User: The target is a C40 family peptidase from Bacteroidota, possibly a single domain of it. Where does this 67-residue minibinder sit on it?

Target: MKNRESHILIYGICLAAFGCTPMVEDKYTDKDRFTDSGSIISVSNFVDTAPLISAVTAELKEPSEEPRIETKNISPRSLVDYARTLIGIPYKYASTNPKEGFDCSGFITYVFNHFDIAVPRSSIDFTNMGDEVDKTDSKPGDLILFTGTDKMIRTVGHMGIVTFNSPDTLLFIHSTSGKLNSVTVTPLNEYYQTRFVKIVRIFKQNNKVEPKL

Starting binder: NLEEMLKELHEMSEELDKMWEEIYEAEEAGEDTTELFKAFLKLAKKIAKLQMEIEELEEELEEEEEQ

Folding the sequences together gives this model.
């Protein structure tokens, strides 16, 4: 379907976001979050003249440690379809290994890494990784974020991927422990609504371009 | 047809939510949830399959409208 590619090109044409682009360092926004902030790239040192980054960027001390996730040309539908193939894989604390199981964010990491999309490992780090959207406007591929099991602590501690949204029904796929102990589809029921924090949109394809027609 | 499939998805989602509640209550009561969990997962897989079929039909309909 070549029309889908046209929509992707329109997405790329939104280069208007590049109005401030000259200051972006593409290479350093990648997987360096693998814990090493003081890598050979000495961003952390007290530097007037950025090491190899221009001095213009010295004041951009990671204005966002949560740069937007680079989804490349992958459609949200492709991501969700792949995620569905993993239904039934057991939950396993702190794991991204499908042979043993996934924890909540390990499932997300595994799915995105299948498409070479870099994402954070921990659910809390997704909190500001995209545009927040209302539940009623969510679409398949949007990320849904929840508190941990102590719903009075409002920080993100669990997450999933929206797979369906209608006026009566919102479904998400996640790896959850306890009662379900696996990757599964779950409706946004009363229990999960009490833990709901936000939905973040990372696929620009899910932003409605105002229909010209 | 798409309308029937969406209705079926909604009905299965309501059933899944009822099963979720049954599992939640049984676990809070200290009861064995093994068989309930198996049934829940089986329904979740059926829902996933139906969702994929719906998406395929939607894509086919969009292609027909692009004349």
């Amino acid at each position: 379907m070549k029309n889908r590619e046209s929509h992707i090109l329109i997405y790329g044409i939104c280069l208007a976001a590049f109005g401030c682009t000259p200051m972006v360092e593409d290479k350093y926004t990648d997987k360096d979050r693998f814990t090493d902030s003081g890598s050979i790239i000495s961003v952390s040192n007290f530097v007037d003249t950025a090491p190899l980054i221009s001095a213009v960027t010295a004041e951009l001390k990671e204005p966002s440690e949560e740069p937007r996730i680079e989804t490349k040309n992958i459609s949200p539908r492709s991501l969700v379809d792949y995620a569905r193939t993993l239904i039934g894989i057991p939950y396993k604390y702190a794991s991204t290994n499908p042979k043993e199981g996934f924890d909540c964010s390990g499932f997300i990491t595994y799915v995105f890494n299948h498409f070479d999309i870099a994402v954070p490992r921990s659910s809390i780090d997704f909190t500001n990784m995209g545009d927040e959207v209302d539940k009623t406007d969510s679409k398949p591929g949007d990320l849904i974020l929840f508190t941990g099991t102590d719903k009075m602590i409002r920080t993100v501690g669990h997450m999933g991927i929206v797979t369906f949204n209608s006026p009566d029904t919102l479904l998400f796929i996640h790896s959850t422990s306890g009662k379900l102990n696996s990757v599964t589809v779950t409706p946004l029921n009363e229990y999960y609504q009490t833990r709901f924090v936000k939905i973040v949109r990372i696929f620009k394809q899910n932003n409605k371009v105002e229909p010209k027609l | 047809n798409l309308e029937e499939m969406l209705k079926e998805l909604h009905e299965m989602s309501e059933e899944l939510d009822k099963m979720w509640e049954e599992i939640y209550e049984a676990e809070e009561a200290g009861e064995d949830t093994t068989e309930l969990f198996k049934a829940f997962l089986k329904l979740a897989k059926k829902i996933a399959k139906l969702q994929m079929e719906i998406e395929e039909l939607e894509e086919e309909l969009e292609e027909e409208e692009e004349q």

Advisor: Two binder helices cover a site that includes the target's hydrophobic Phe164 and Leu180, basic Arg77, Arg84 and Lys179, and acidic Asp168. All structures and outcomes here are computed predictions about the interface, not measurements.

User: Compare each variant with the working design, the best so far. Which way does binding move with the binder swaps F37E and L41A?

Advisor: Predicted binding deteriorates. Binder Phe37 and Leu41, on the second helix, originally rest against target Leu180 and Gly88. The variant has no reliable placement, perhaps because both swaps remove hydrophobic surface.

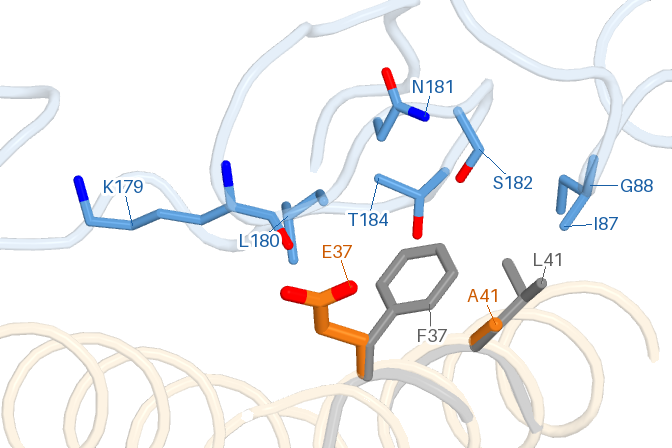
F37E and L41A on the earlier pose near target Leu180 and Gly88, with old side chains gray, new ones orange and target residues blue. The close-ups each come from a single predicted structure, whose polar contacts are dashed; the discussion ignores those that don't recur across predictions.

User: Are L16F, I23Y and L41Q favourable or unfavourable together?

Advisor: Unfavourable, as modelled. Binder Leu16 meets target Val185 and Pro187, while binder Ile23 grazes target Lys179 and Leu180. Rings may crowd these spots, and glutamine makes position 41 polar, but the new contacts are uncertain.

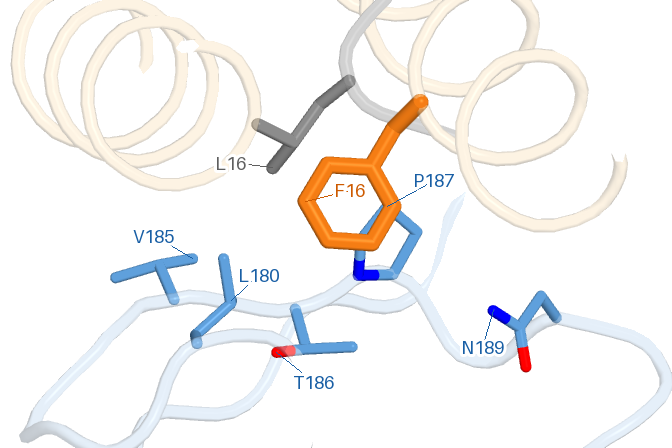
L16F beside target Val185 and Pro187.

User: Does the L6Y, H10K variant bind more or less avidly?

Advisor: Less avidly, by prediction. On the first helix, Leu6 touches target Phe164, and His10 meets target Asp168 and hydrogen-bonds to target Thr169. Without a dependable pose, the contacts don't explain the decline.

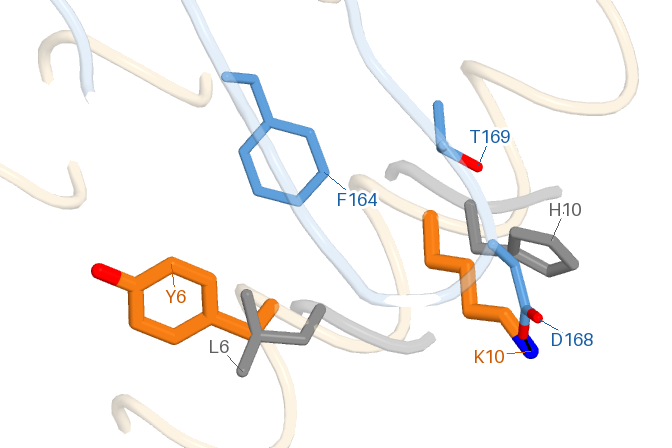
L6Y and H10K near target Phe164, Asp168 and Thr169.

User: How does binding change with L9F and L41Q?

Advisor: It is expected to deteriorate. Binder Leu9 and Leu41 lie against target Phe164 and Gly88, and their replacements cannot be placed reliably. Each variant lacking Leu41 fares worse, though none changes it alone.

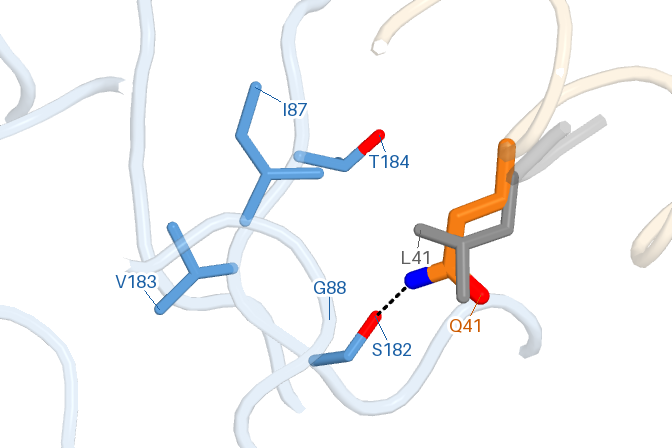
L41Q near target Ile87 and Gly88.

User: Is combining D17L, I23K and E63K favourable or unfavourable?

Advisor: The prediction is unfavourable, with no settled pose. Leucine cannot make binder Asp17's hydrogen bond to target Asn189, and binder Lys23 might repel target Lys179. Binder Glu63 has no steady contact to lose.

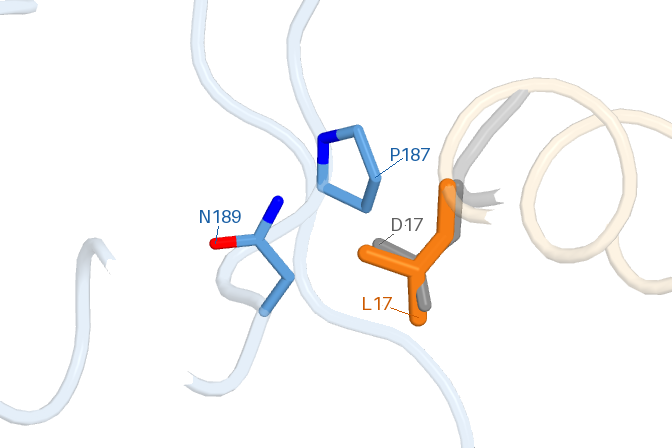
D17L on the earlier pose, beside target Pro187 and Asn189.

User: With W20I and K45I, is binding more or less avid?

Advisor: About equally avid in the model, so the working design stays. Binder Trp20 lies against target Asn189, Tyr191 and Tyr192, whereas isoleucine only brushes target Leu180 and Thr186. Binder position 45 keeps touching target Ile87. Elsewhere, binder Asp17 loses target Pro187 while binder Leu9 gains target Leu171, possibly compensating.

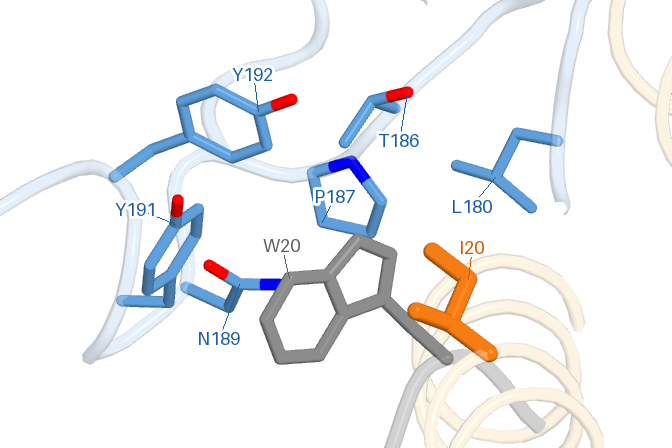
W20I among target Leu180, Thr186, Tyr191 and Tyr192.

User: Which direction do F40W and A48Y take binding?

Advisor: Downward, by prediction. Binder Phe40 sits against target Leu180 and Thr184, and binder Ala48 against target Arg84. Both swaps add bulk where room may be scarce, though the resulting pose is uncertain.

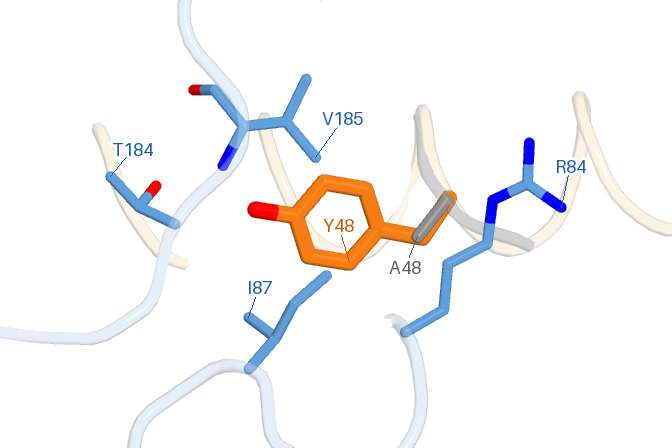
A48Y on the earlier pose, near target Arg84 and Ile87.

User: Are Y24N and E59D favourable or unfavourable?

Advisor: Favourable, as computed, and both enter the working design. Binder Asp59 keeps the salt bridge to target Arg77 without glutamate's packing, while position 24 has no steady contact either way. Binder Leu9, Asp17 and Trp20 gain packing on target Leu171, Asn189 and Leu180 respectively, so the first helix may seat better.

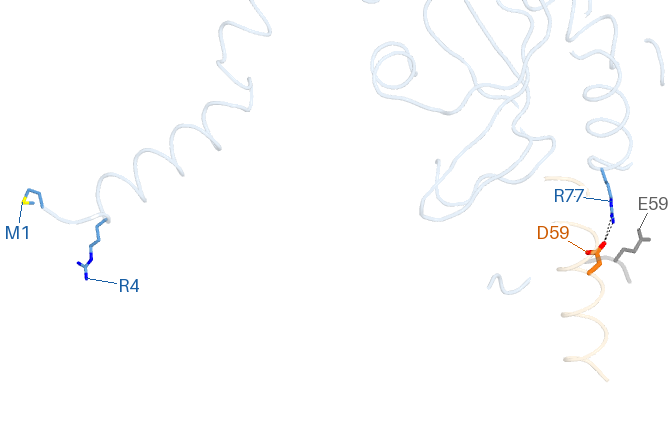
E59D beside target Arg77.

User: Does the E28D, E55Y variant bind more or less avidly?

Advisor: Far less avidly, by prediction, and without a clear pose. Binder Glu55 sits near the like charge of target Asp81 but forms a salt bridge with target Arg84, which tyrosine cannot do. That loss seems the likelier cause, since binder Glu28 has no stable partner.

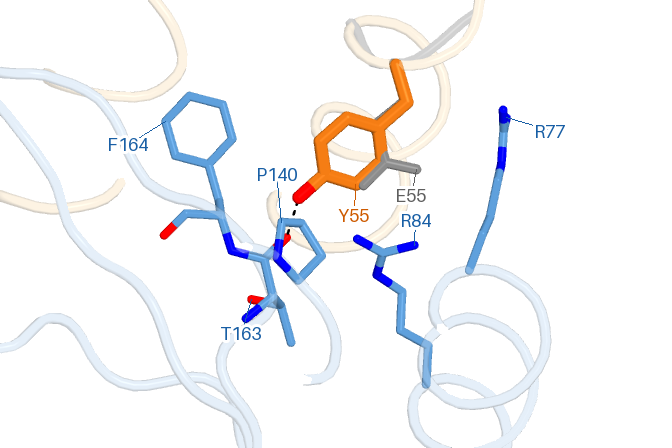
E55Y near target Arg77 and Arg84.

User: What happens to binding with H10K and Q51E?

Advisor: Predicted binding improves greatly, and both swaps carry forward. Binder Glu51 keeps glutamine's hydrogen bond to target Thr163, now forms a salt bridge with target Arg84, and adds packing on target Thr163, Phe164 and Leu171. Binder Lys10 loses the hydrogen bond to target Thr169 but stays against target Asp168. Complementary charge plausibly helps at either position.

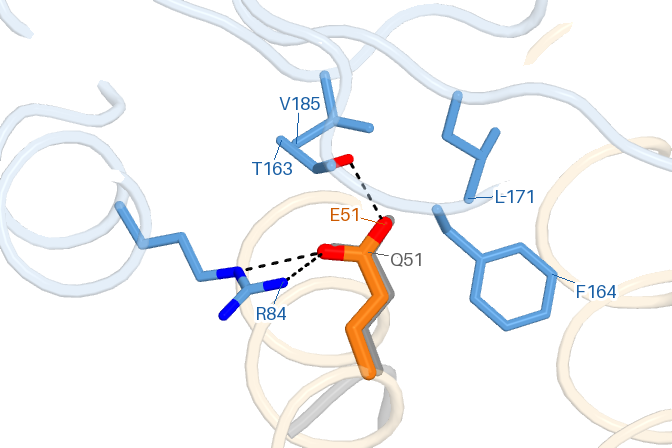
Q51E among target Arg84, Thr163, Phe164 and Leu171.

User: Are K10S, N24Q and F40L favourable or unfavourable?

Advisor: Strongly unfavourable in the model. Binder position 10 loses target Asp168, and position 24 loses the contact Asn24 now has with target Lys179. Binder Leu40 merely grazes target Thr184, where phenylalanine also covers target Leu180. Binder Glu27's salt bridge to target Lys179 disappears too, suggesting widespread loosening.

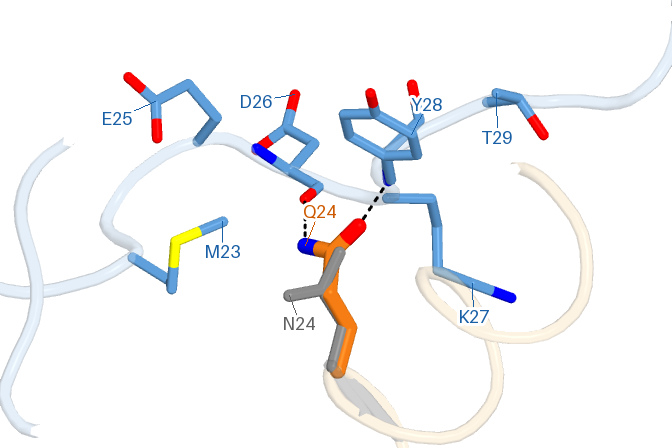
N24Q with the old binder laid onto the new pose, near target Glu25, Asp26 and Lys27.

User: Is binding more or less avid with L6K, L16K and E27Y?

Advisor: Much less avid, as predicted, with no trustworthy placement. Lysines replace leucines beside target Phe164, Val185 and Pro187, probably a poor setting for charge. Tyrosine also removes the acid that pairs with target Lys179.

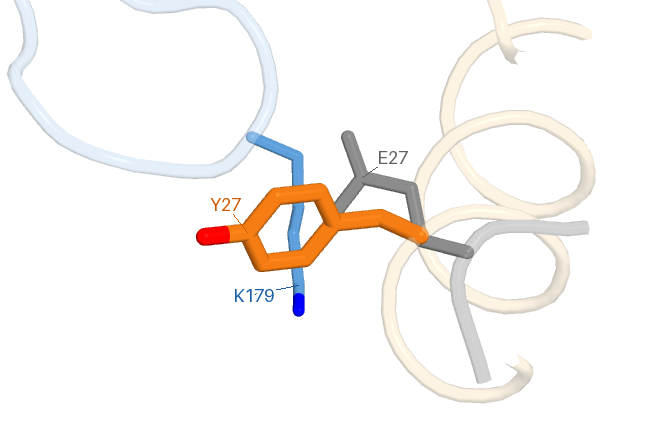
E27Y on the earlier pose, beside target Lys179.

User: Which way does binding go with D17F, I23Y and E55R?

Advisor: Modelled binding deteriorates sharply. Binder Glu55 pairs with target Arg77 and Arg84, which would likely repel arginine. Binder Phe17 cannot hydrogen-bond to target Asn189, and binder Tyr23 adds bulk near target Leu180. The new arrangement is unresolved.

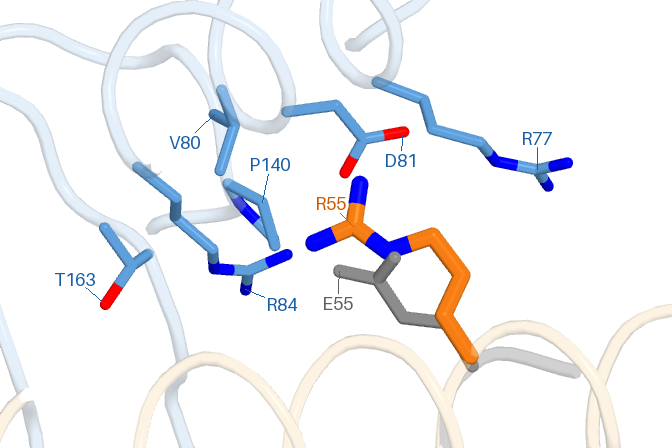
E55R near target Arg77, Asp81 and Arg84.

User: Is the K10E, N24Y, E51Q variant favourable or unfavourable?

Advisor: Very unfavourable, by prediction. Binder Gln51 hydrogen-bonds to target Arg84 and Thr163 but lacks the salt bridge. Binder Glu10 gains hydrogen bonds to target Ser166 and Thr169, yet puts negative charge beside target Asp168. Binder Tyr24 loses target Lys179, and first-helix packing shifts. Charge matching may matter more here than extra hydrogen bonds.

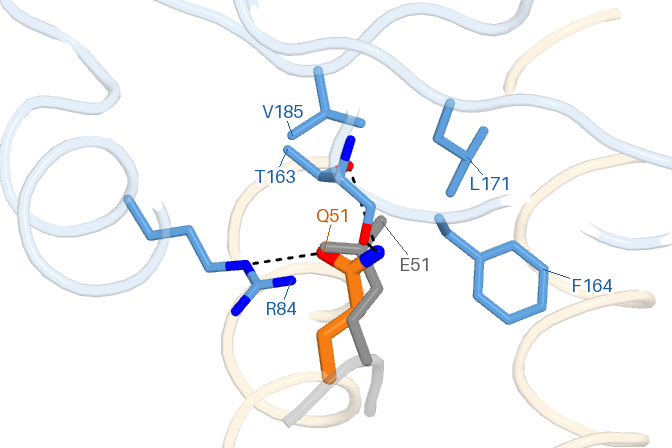
E51Q beside target Arg84 and Thr163.

User: Do E51M and E58I make binding more or less avid?

Advisor: Far less avid, as computed, with no convincing pose. Methionine can reproduce neither binder Glu51's salt bridge to target Arg84 nor its hydrogen bond to target Thr163. Binder Glu58 only skims target Leu213, so it probably matters less.

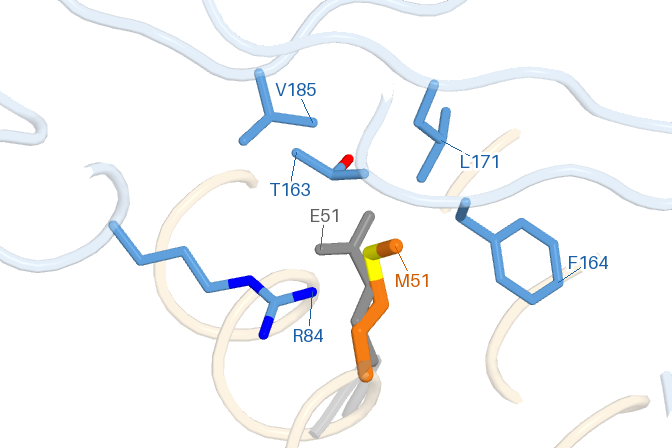
E51M near target Arg84, Thr163 and Phe164.

User: How does binding respond to E27K and A44L?

Advisor: It is predicted to deteriorate markedly. Binder Lys27 replaces the acidic partner of target Lys179 with a like charge. Binder Ala44 lightly touches target Ile87, Thr184 and Val185, where leucine may not fit, although no firm pose confirms this.

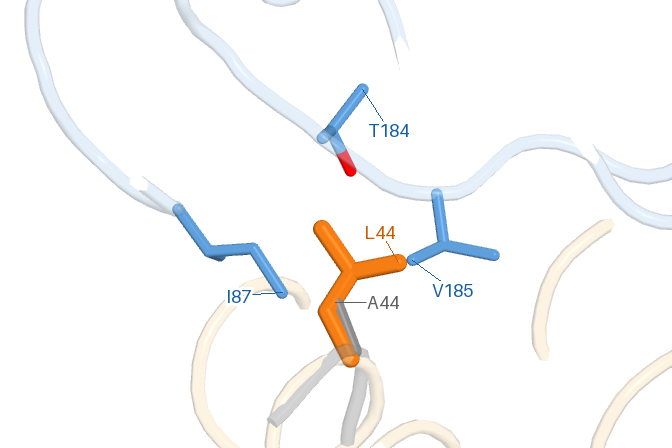
A44L on the earlier pose, among target Ile87, Thr184 and Val185.

User: Are L6Y, F37L and M52I favourable or unfavourable?

Advisor: Favourable in the prediction, and all three join the working design. Binder Tyr6 keeps target Phe164 and also reaches target Ser166. Binder Leu37 and Ile52 retain contact with target Leu180 and Arg84 respectively, while binder Glu51 loses target Leu171. Tyrosine's broader surface may help, but L6Y fares worse in the earlier pairing with H10K, so context seems to matter.

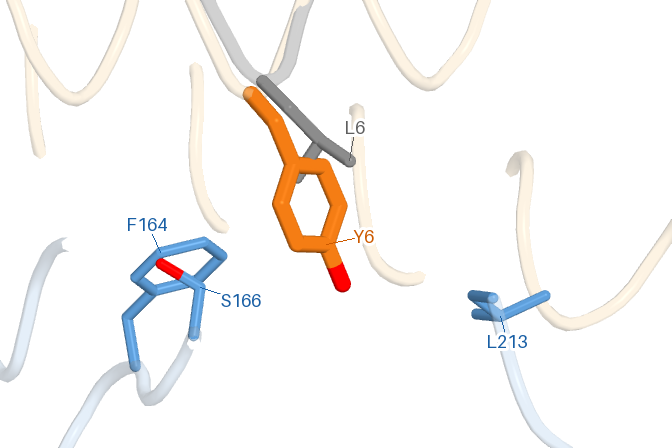
L6Y beside target Phe164, Ser166 and Leu213.

User: Does the K38E, E65Q, E66Q variant bind more or less avidly?

Advisor: About equally avidly, as modelled, so these swaps are not kept. None of these second-helix positions holds a lasting target contact before or after, which fits a neutral result.

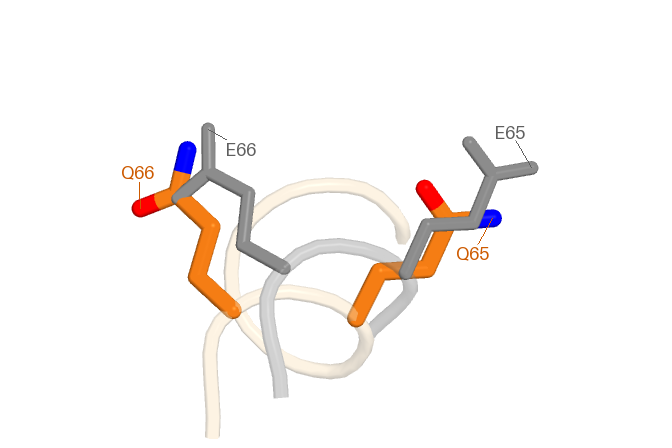
E65Q and E66Q, with no target residue close enough to draw.

User: Which design is best overall?

Advisor: The one carrying L6Y, H10K, Y24N, F37L, Q51E, M52I and E59D, which is predicted to bind far better than the start and has a confidently modelled interface.

Its sequence: NLEEMYKELKEMSEELDKMWEEINEAEEAGEDTTELLKAFLKLAKKIAKLEIEIEELEDELEEEEEQ

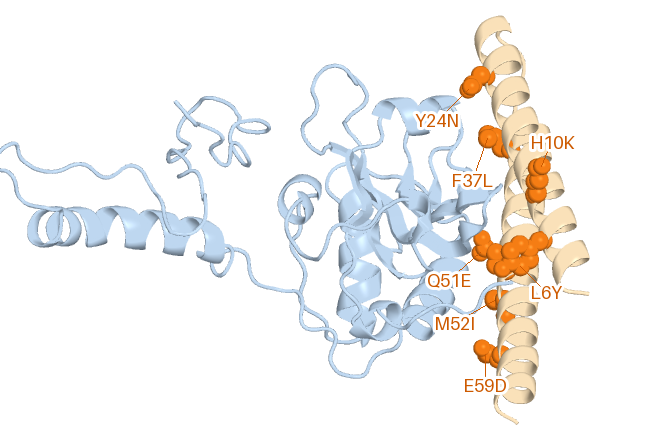
The final complex, with the target pale blue, the binder pale orange and changed side chains as orange spheres.

User: What does this target want from a binder?

Advisor: The predictions favour matched charges, although swaps made in groups leave individual credit uncertain. Binder acids at 51, 55 and 59 face target Arg84 and Arg77, binder Glu27 pairs with target Lys179, and binder Lys10 with target Asp168. Binder Asp17 supplies a hydrogen bond to target Asn189.

They also favour aromatic or aliphatic side chains at binder positions 6 and 9 against target Phe164, at 37 and 40 against target Leu180, and at 41 against target Gly88. Position 20 appears to tolerate isoleucine as well as tryptophan, while 40 looks safest as phenylalanine. They argue against removing or reversing the paired charges, putting charges on the hydrophobic contacts, and enlarging binder Ala44 or Ala48.